User: The target is a DNA binding HTH domain-containing protein from Nitrospinota: MRKYRPESKPGDQAIVVSKTDQVLDGDSGVLPDDELRRMEHHNLLKALQQTRWQVAGSGGAAELLGIKPTTLASRIKKMNIKKPS

The starting nanobody is: QVKLEESGGGLVQAGRSLRLSCAASEHIDDLIFVGWFRQAPGKERESVAVIYTGIDVASYADSVKGRFTISRDNAKKTLYLQMNSLKPEDTAVYYCAALSPDSPDYISWGQGTQVTVSS

Backbone model:
């Protein structure tokens, strides 16, 4: 006896979003939360490095990122970002 | 909410030194940032020196670079400002300020200490 099973139910086009190898042509751009946090950490670190770790003021990382200096300082502390020696 | 109390202000002659202290109700390294601001009569409050504790970086106003040094003693919950080569232009009320992780939307301020530099 042979069982034929069609693929998933029609209404079950559940898009499995846990893709490790991502980037879909024309996708919605929704990313997992931990990927977004990793990207934010990397971006903040790049901004700090490019501005020689100046947080506030003209030419500082907060200006480069388009956020308040207090917001940047809070995020640095929360993410435990450290200046390399 | 962190409580801050400044001390060490006074009247000094130009060219001399003062050291300001700020007693905090929390350890300095637990704060997001901590620093010194000043306000001269008829002027807006301006940043003088700030420590961003997460990255351990100090920032100074151009007008005080090379003359003022910010430092802290985390065990004593105390922030310092060493002010050398004082000028009459440094005359102001000096405020200790901090941002706590518990209240990250609001800077806490001390009541201020007067520094007067006579020519």
């Amino acid at each position: 006896m042979r069982k034929y099973r069609p693929e998933s139910k029609p209404g079950d086009q559940a898009i499995v979003v846990s893709k490790t190898d991502q980037v879909l042509d024309g996708d919605s751009g929704v990313l997992p939360d931990d990927e977004l946090r990793r990207m934010e950490h990397h971006n903040l670190l790049k901004a700090l490095q490019q501005t020689r770790w100046q947080v506030a003021g003209s030419g500082g990382a907060a200006e480069l990122l388009g956020i308040k200096p207090t917001t940047l300082a809070s995020r640095i502390k929360k993410m435990n970002i450290k200046k390399p020696s | 909410q962190v409580k801050l109390e400044e001390s060490g202000g006074g009247l000094v002659q130009a060219g001399r030194s003062l050291r300001l202290s700020c007693a905090a109700s929390e350890h300095i390294d637990d704060l997001i940032f901590v620093g010194w601001f000043r306000q001269a009569p008829g002027k807006e409050r301006e940043s003088v020196a700030v420590i961003y504790t997460g990255i351990d970086v100090a920032s100074y106003a151009d007008s005080v670079k090379g003359r003022f040094t910010i430092s802290r003693d985390n065990a004593k919950k105390t922030l310092y400002l060493q002010m050398n080569s004082l000028k009459p232009e440094d005359t102001a009320v000096y405020y200790c300020a901090a941002l706590s992780p518990d209240s990250p939307d609001y800077i806490s301020w001390g009541q201020g200490t007067q520094v007067t530099v006579s020519s």

Where do they meet?

Expert: On a helical patch and nearby loops. In CDR1, Ile32 lies against target Ala73, Ser74 and Lys77, and Phe33 against target Thr70, which CDR3's Leu99 also touches. In CDR2, Tyr52 covers target Val55 and Ala73, while Ile55 meets target Trp53 and Ile81. Binder Asp29 and Thr53 hydrogen-bond to target Lys77, and binder Gly54 to target Lys82. Numbering is sequential along each chain, not an antibody scheme.

Structures and outcomes alike are computed, not measured, with each replacement's effect inferred from how a prediction model rates the interface. Each round builds on the best design so far, the parent sequence.

User: What does Leu99Met do in the first round?

Expert: It ranks about level with the parent sequence and is not kept. Methionine, hydrophobic and similar in size, rests on target Thr70 as leucine does.

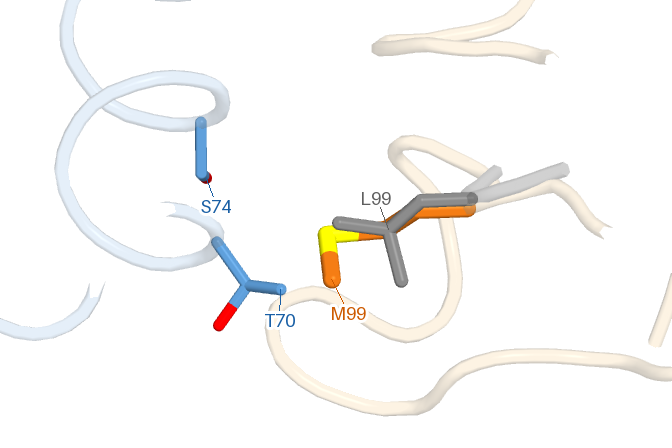
Leu99Met beside target Thr70 and Ser74, with the old side chain gray, the new one orange and target residues blue. Only one of the repeated predictions is pictured each time, with dashes for its possible hydrogen bonds; the text goes by what most predictions agree on, which may be fewer bonds.

User: And Tyr52Thr?

Expert: It ranks lower. Tyrosine's ring covers target Val55 and Ala73, so the smaller threonine may lose packing, but the model cannot place this variant reliably.

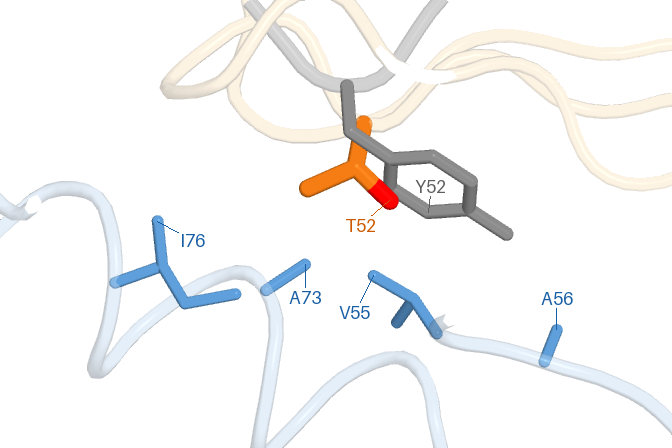
Tyr52Thr near target Val55, Ala56, Ala73 and Ile76.

User: What about Tyr52Thr + Leu99Met?

Expert: The pair scores below the parent sequence. No dependable arrangement emerges, leaving the contacts with target Val55, Ala73 and Thr70 uncertain. Methionine does not rescue the threonine.

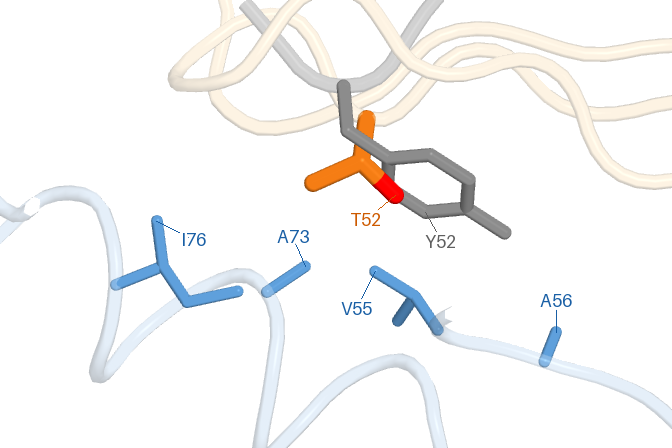
Tyr52Thr with target Val55, Ala73 and their neighbours.

User: How does Gly54Val fare?

Expert: It is expected to hurt. Glycine makes a backbone hydrogen bond with target Lys82, whereas the variant's position is unresolved. Branched valine may crowd the site or strain CDR2.

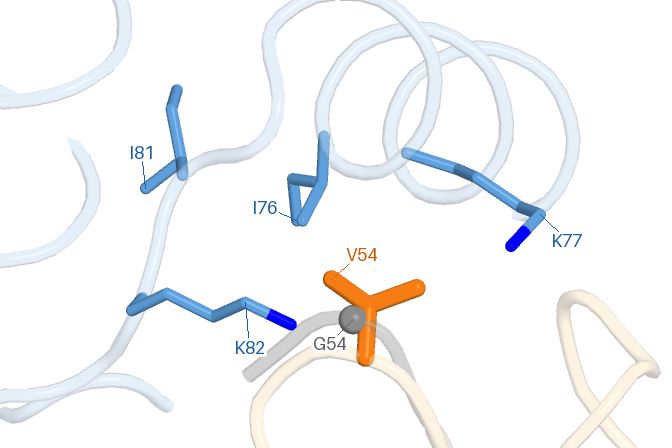
Gly54Val near target Ile76, Lys77, Ile81 and Lys82.

User: And Tyr52Thr + Gly54Ala?

Expert: This ranks higher and becomes the parent sequence. Thr52 retains tyrosine's contacts with target Val55 and Ala73, while Ala54 trades the bond to target Lys82 for packing against target Lys77. Binder Ser59 gains a hydrogen bond to target Ala56's backbone, and binder Ile55 leaves target Ile81 and reaches target Lys83. Binder Asp29 and Thr53 lose their bonds to target Lys77.

Since threonine alone ranks lower, alanine appears to help in its company, perhaps by letting CDR2 reseat. Alanine alone is untested.

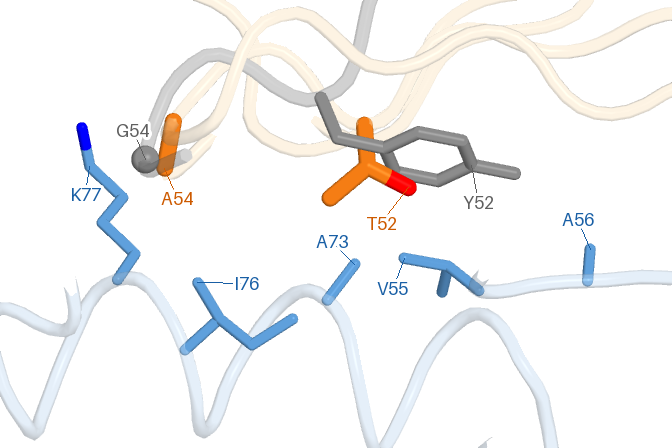
Tyr52Thr + Gly54Ala beside target Val55, Ala73 and Lys77.

User: What does Tyr106Phe do?

Expert: The ranking hardly moves, so tyrosine stays. Neither ring makes lasting target contact from this CDR3 position, which probably makes the hydroxyl unimportant.

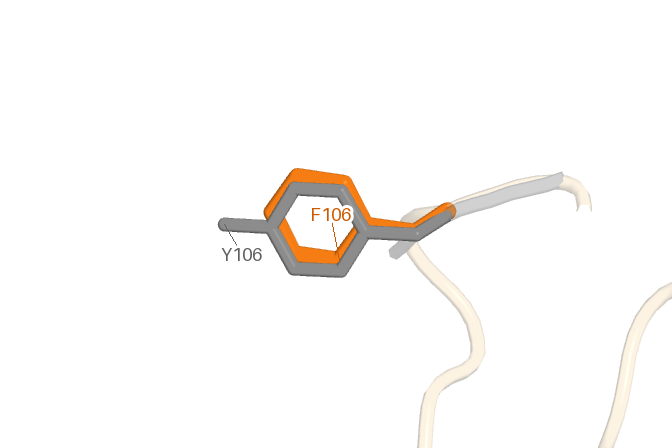
Tyr106Phe, with no target residue close enough to draw.

User: And Ile55Tyr?

Expert: By the model, it is far less likely to bind. Isoleucine nestles among target Trp53, Ile76, Lys82 and Lys83, where a ring and hydrocarbon chains suit an aliphatic partner. The variant has no trustworthy placement, suggesting that tyrosine is too bulky.

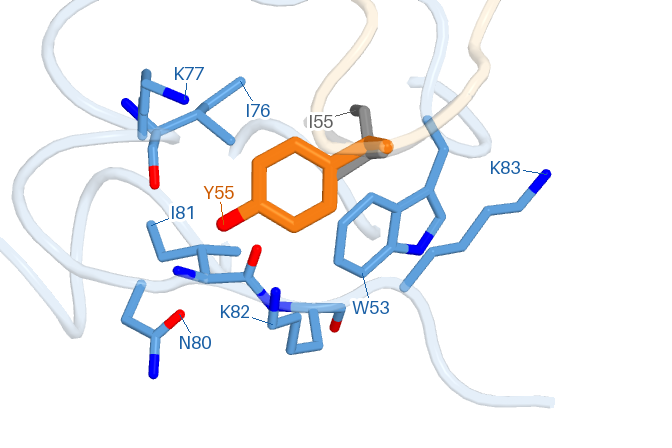
Ile55Tyr laid onto the earlier design's pose, near target Trp53, Ile76, Lys82 and Lys83.

User: What happens with Phe33Met?

Expert: It scores far above the parent sequence and is carried forward. Methionine keeps phenylalanine's contacts with target Thr70 and Ala73 and extends to target Pro69. Binder Leu99 also settles back against target Thr70. A flexible hydrophobic chain may follow this helix better than a rigid ring.

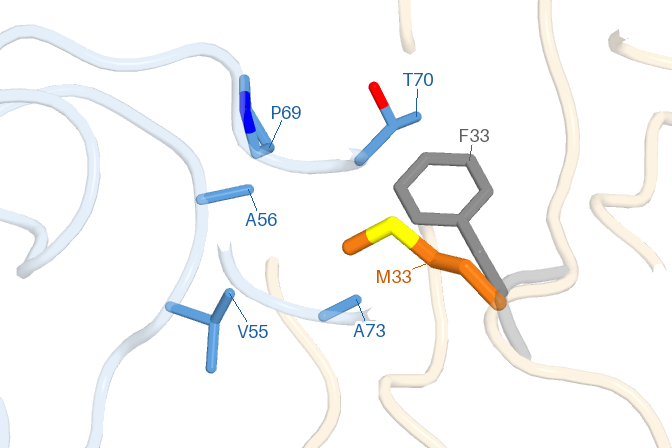
Phe33Met beside target Pro69, Thr70 and Ala73.

User: How about Ile32Leu + Ile55Pro?

Expert: Together they rank far lower. Ile32 normally meets target Ala73 and Ser74, and Ile55 the patch around target Trp53, but this variant cannot be positioned with confidence. Leucine moves a branch point and proline restricts the backbone; either could be responsible.

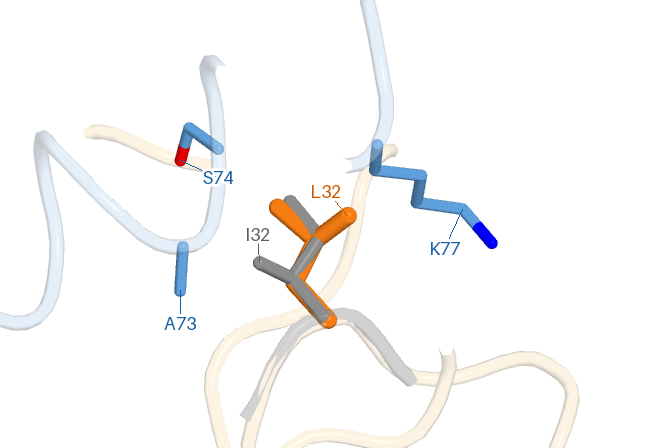
Ile32Leu laid onto the earlier design's pose, near target Ala73, Ser74 and Lys77.

User: What does Leu99Met do on this parent sequence?

Expert: Here it is expected to hurt, so leucine stays. Both side chains touch target Thr70, and the contacts do not explain the drop.

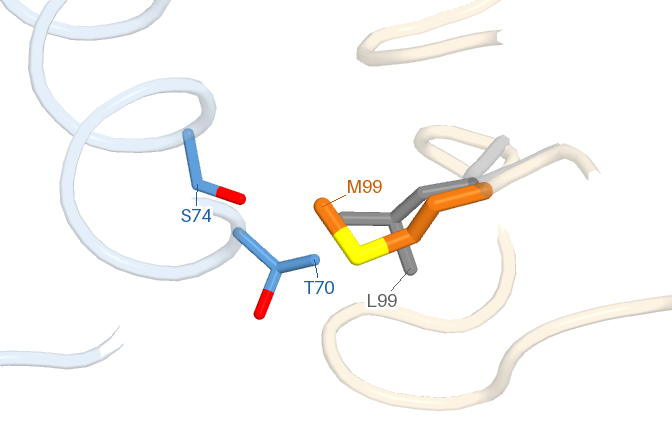
Leu99Met near target Thr70 and Ser74.

User: And Ile55Pro + Leu99Ile?

Expert: That scores far below the parent sequence. Without a reliable structure, the fate of the packing around target Trp53 and Thr70 is unknown. Proline is the suspect, being shared with the earlier pair, but neither replacement is isolated.

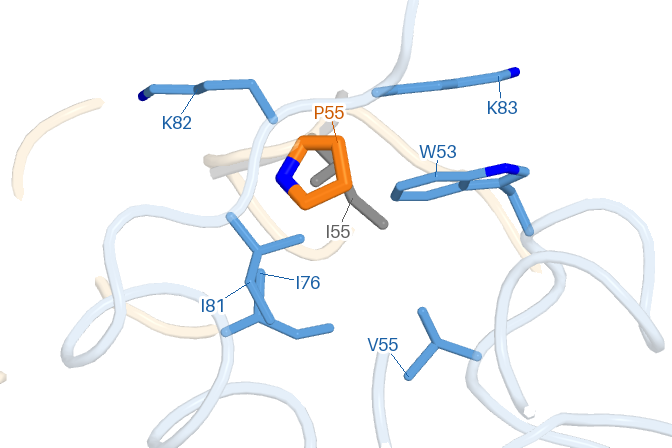
Ile55Pro laid onto the earlier design's pose, near target Trp53, Ile76 and Lys82.

User: What about Asp30Gly + Pro101Lys?

Expert: The combination ranks lower. In CDR1, glycine only grazes target Lys77, as aspartate does. In CDR3, proline's faint contact with that residue gives way to a lysine with no lasting partner. Removing negative charge and adding positive charge may be unfavorable near this lysine-rich surface.

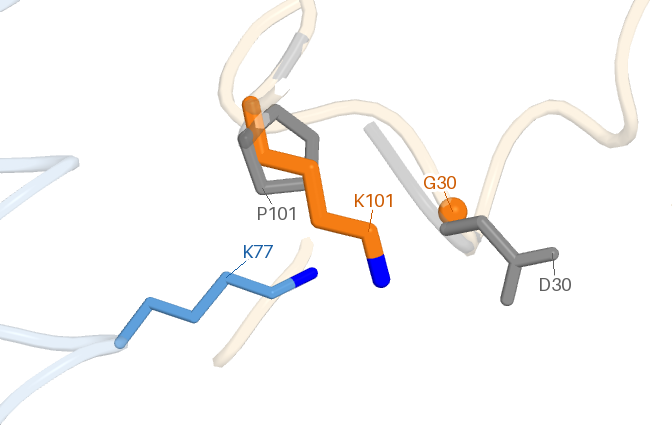
Asp30Gly + Pro101Lys near target Lys77.

User: And Asp30Trp + Val57Tyr?

Expert: They are expected to hurt greatly. Asp30 skims target Lys77, and CDR2's Val57 skims target Trp53 and Lys83. With both aromatics present, the model finds no convincing arrangement. Added bulk or lost charge might explain it.

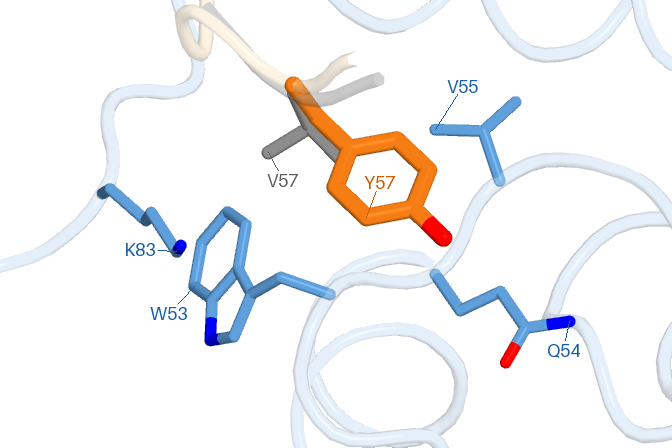
Val57Tyr near target Trp53, Gln54, Val55 and Lys83.

User: How does Asp30Lys + Ser59Ile fare?

Expert: It ranks far lower. Lys30 still only brushes target Lys77, now with like charge. Ile59 leans on target Gln54, giving up serine's hydrogen bond to target Ala56's backbone. Binder Met33 loses target Pro69, although binder Asp29 regains its backbone bond to target Lys77. Losing the serine hydroxyl is a plausible cause, but charge may contribute.

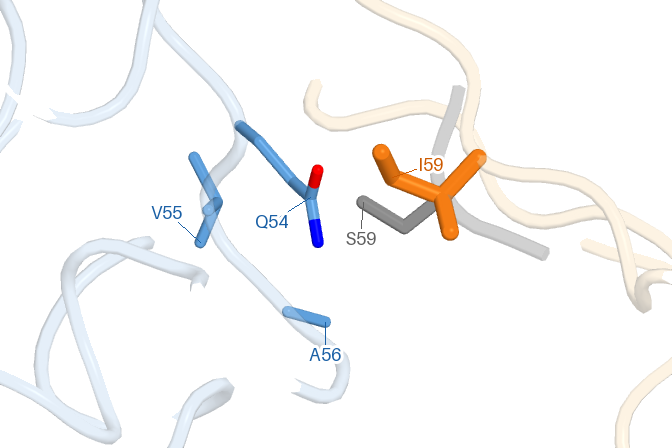
Ser59Ile beside target Gln54, Val55 and Ala56.

User: What does Leu99Phe do?

Expert: It scores about the same and is not adopted. The ring takes over leucine's contact with target Thr70, suggesting room for bulk but no reward for it.

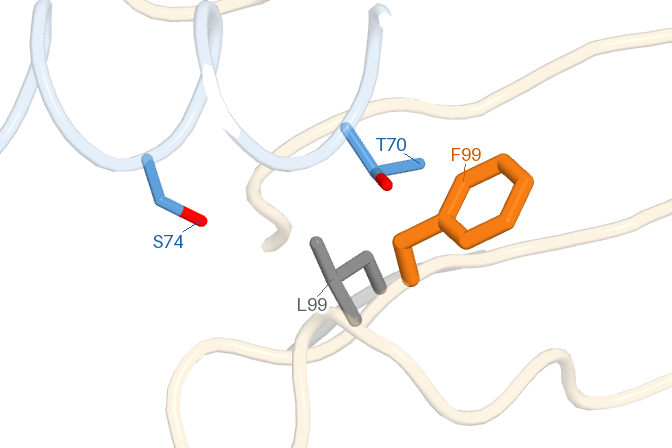
Leu99Phe near target Thr70 and Ser74.

User: And Ser103Glu?

Expert: By the model, this is more likely to bind, and it becomes the parent sequence. Serine has no steady partner, and glutamate only just reaches target Lys68. Elsewhere in CDR3, Pro101 gains packing with target Thr70 and Ser74, and Asp105 with target Lys68. Binder Met33 lets go of target Thr70 and Ala73. The added negative charge may draw CDR3 toward the lysine.

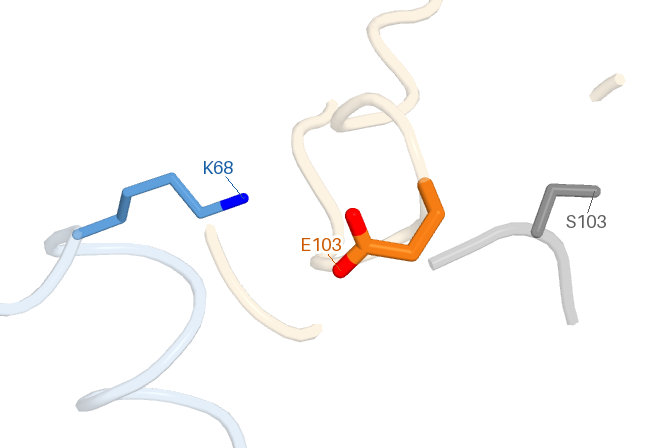
Ser103Glu near target Lys68, with the old binder laid onto the new pose.

User: With that glutamate present, what does Leu99Met do?

Expert: It scores far below the parent sequence. Methionine still touches target Thr70, but binder Pro101 and Asp105 lose their new packing, and binder Met33 returns to target Thr70 and Ala73. Leucine's shape may support this CDR3 arrangement, which would fit the same replacement being neutral in the starting design.

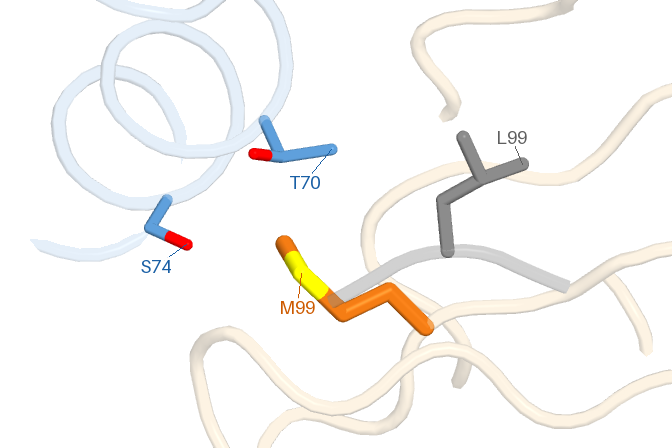
Leu99Met alongside target Thr70 and Ser74.

User: Which design is best overall?

Expert: The one carrying Phe33Met + Tyr52Thr + Gly54Ala + Ser103Glu, which ranks far above the start and has a confidently predicted interface.

Its sequence is: QVKLEESGGGLVQAGRSLRLSCAASEHIDDLIMVGWFRQAPGKERESVAVITTAIDVASYADSVKGRFTISRDNAKKTLYLQMNSLKPEDTAVYYCAALSPDEPDYISWGQGTQVTVSS

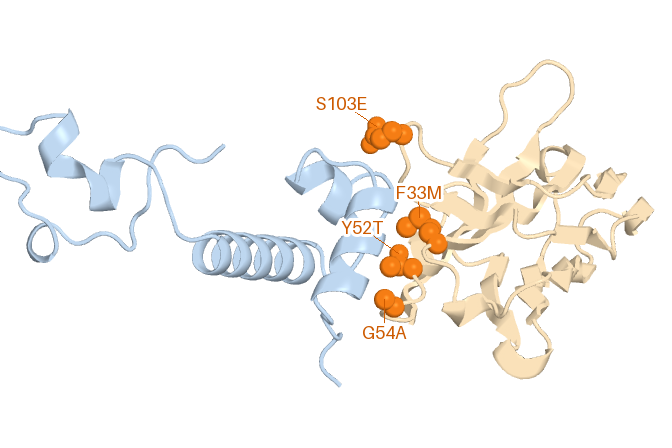
The whole final complex, target pale blue and binder pale orange, with side chains that differ from the start as orange spheres.

User: What does this target want from a binder?

Expert: The predictions favor nonaromatic hydrophobic side chains along the target helix: Ile32 on target Ala73 and Ser74, flexible Met33 on target Pro69, Leu99 on target Thr70, and Pro101 on target Thr70 and Ser74.

In CDR2, they favor small Thr52 and Ala54 together, aliphatic Ile55 among target Trp53, Ile76 and Lys82, and Ser59 hydrogen-bonding to target Ala56's backbone. In CDR3, they favor acidic residues near target Lys68: Glu103 sits at the edge, while Asp105 forms a salt bridge with that lysine and a hydrogen bond to target Thr70.

They argue against tyrosine at binder position 55, methionine at 99 in the final design, and either Tyr52Thr or Gly54Val alone in the starting one. Proline at 55, isoleucine at 59, aromatics at 30 and 57, and added lysines near target Lys77 also look unfavorable, though that evidence comes only from paired replacements.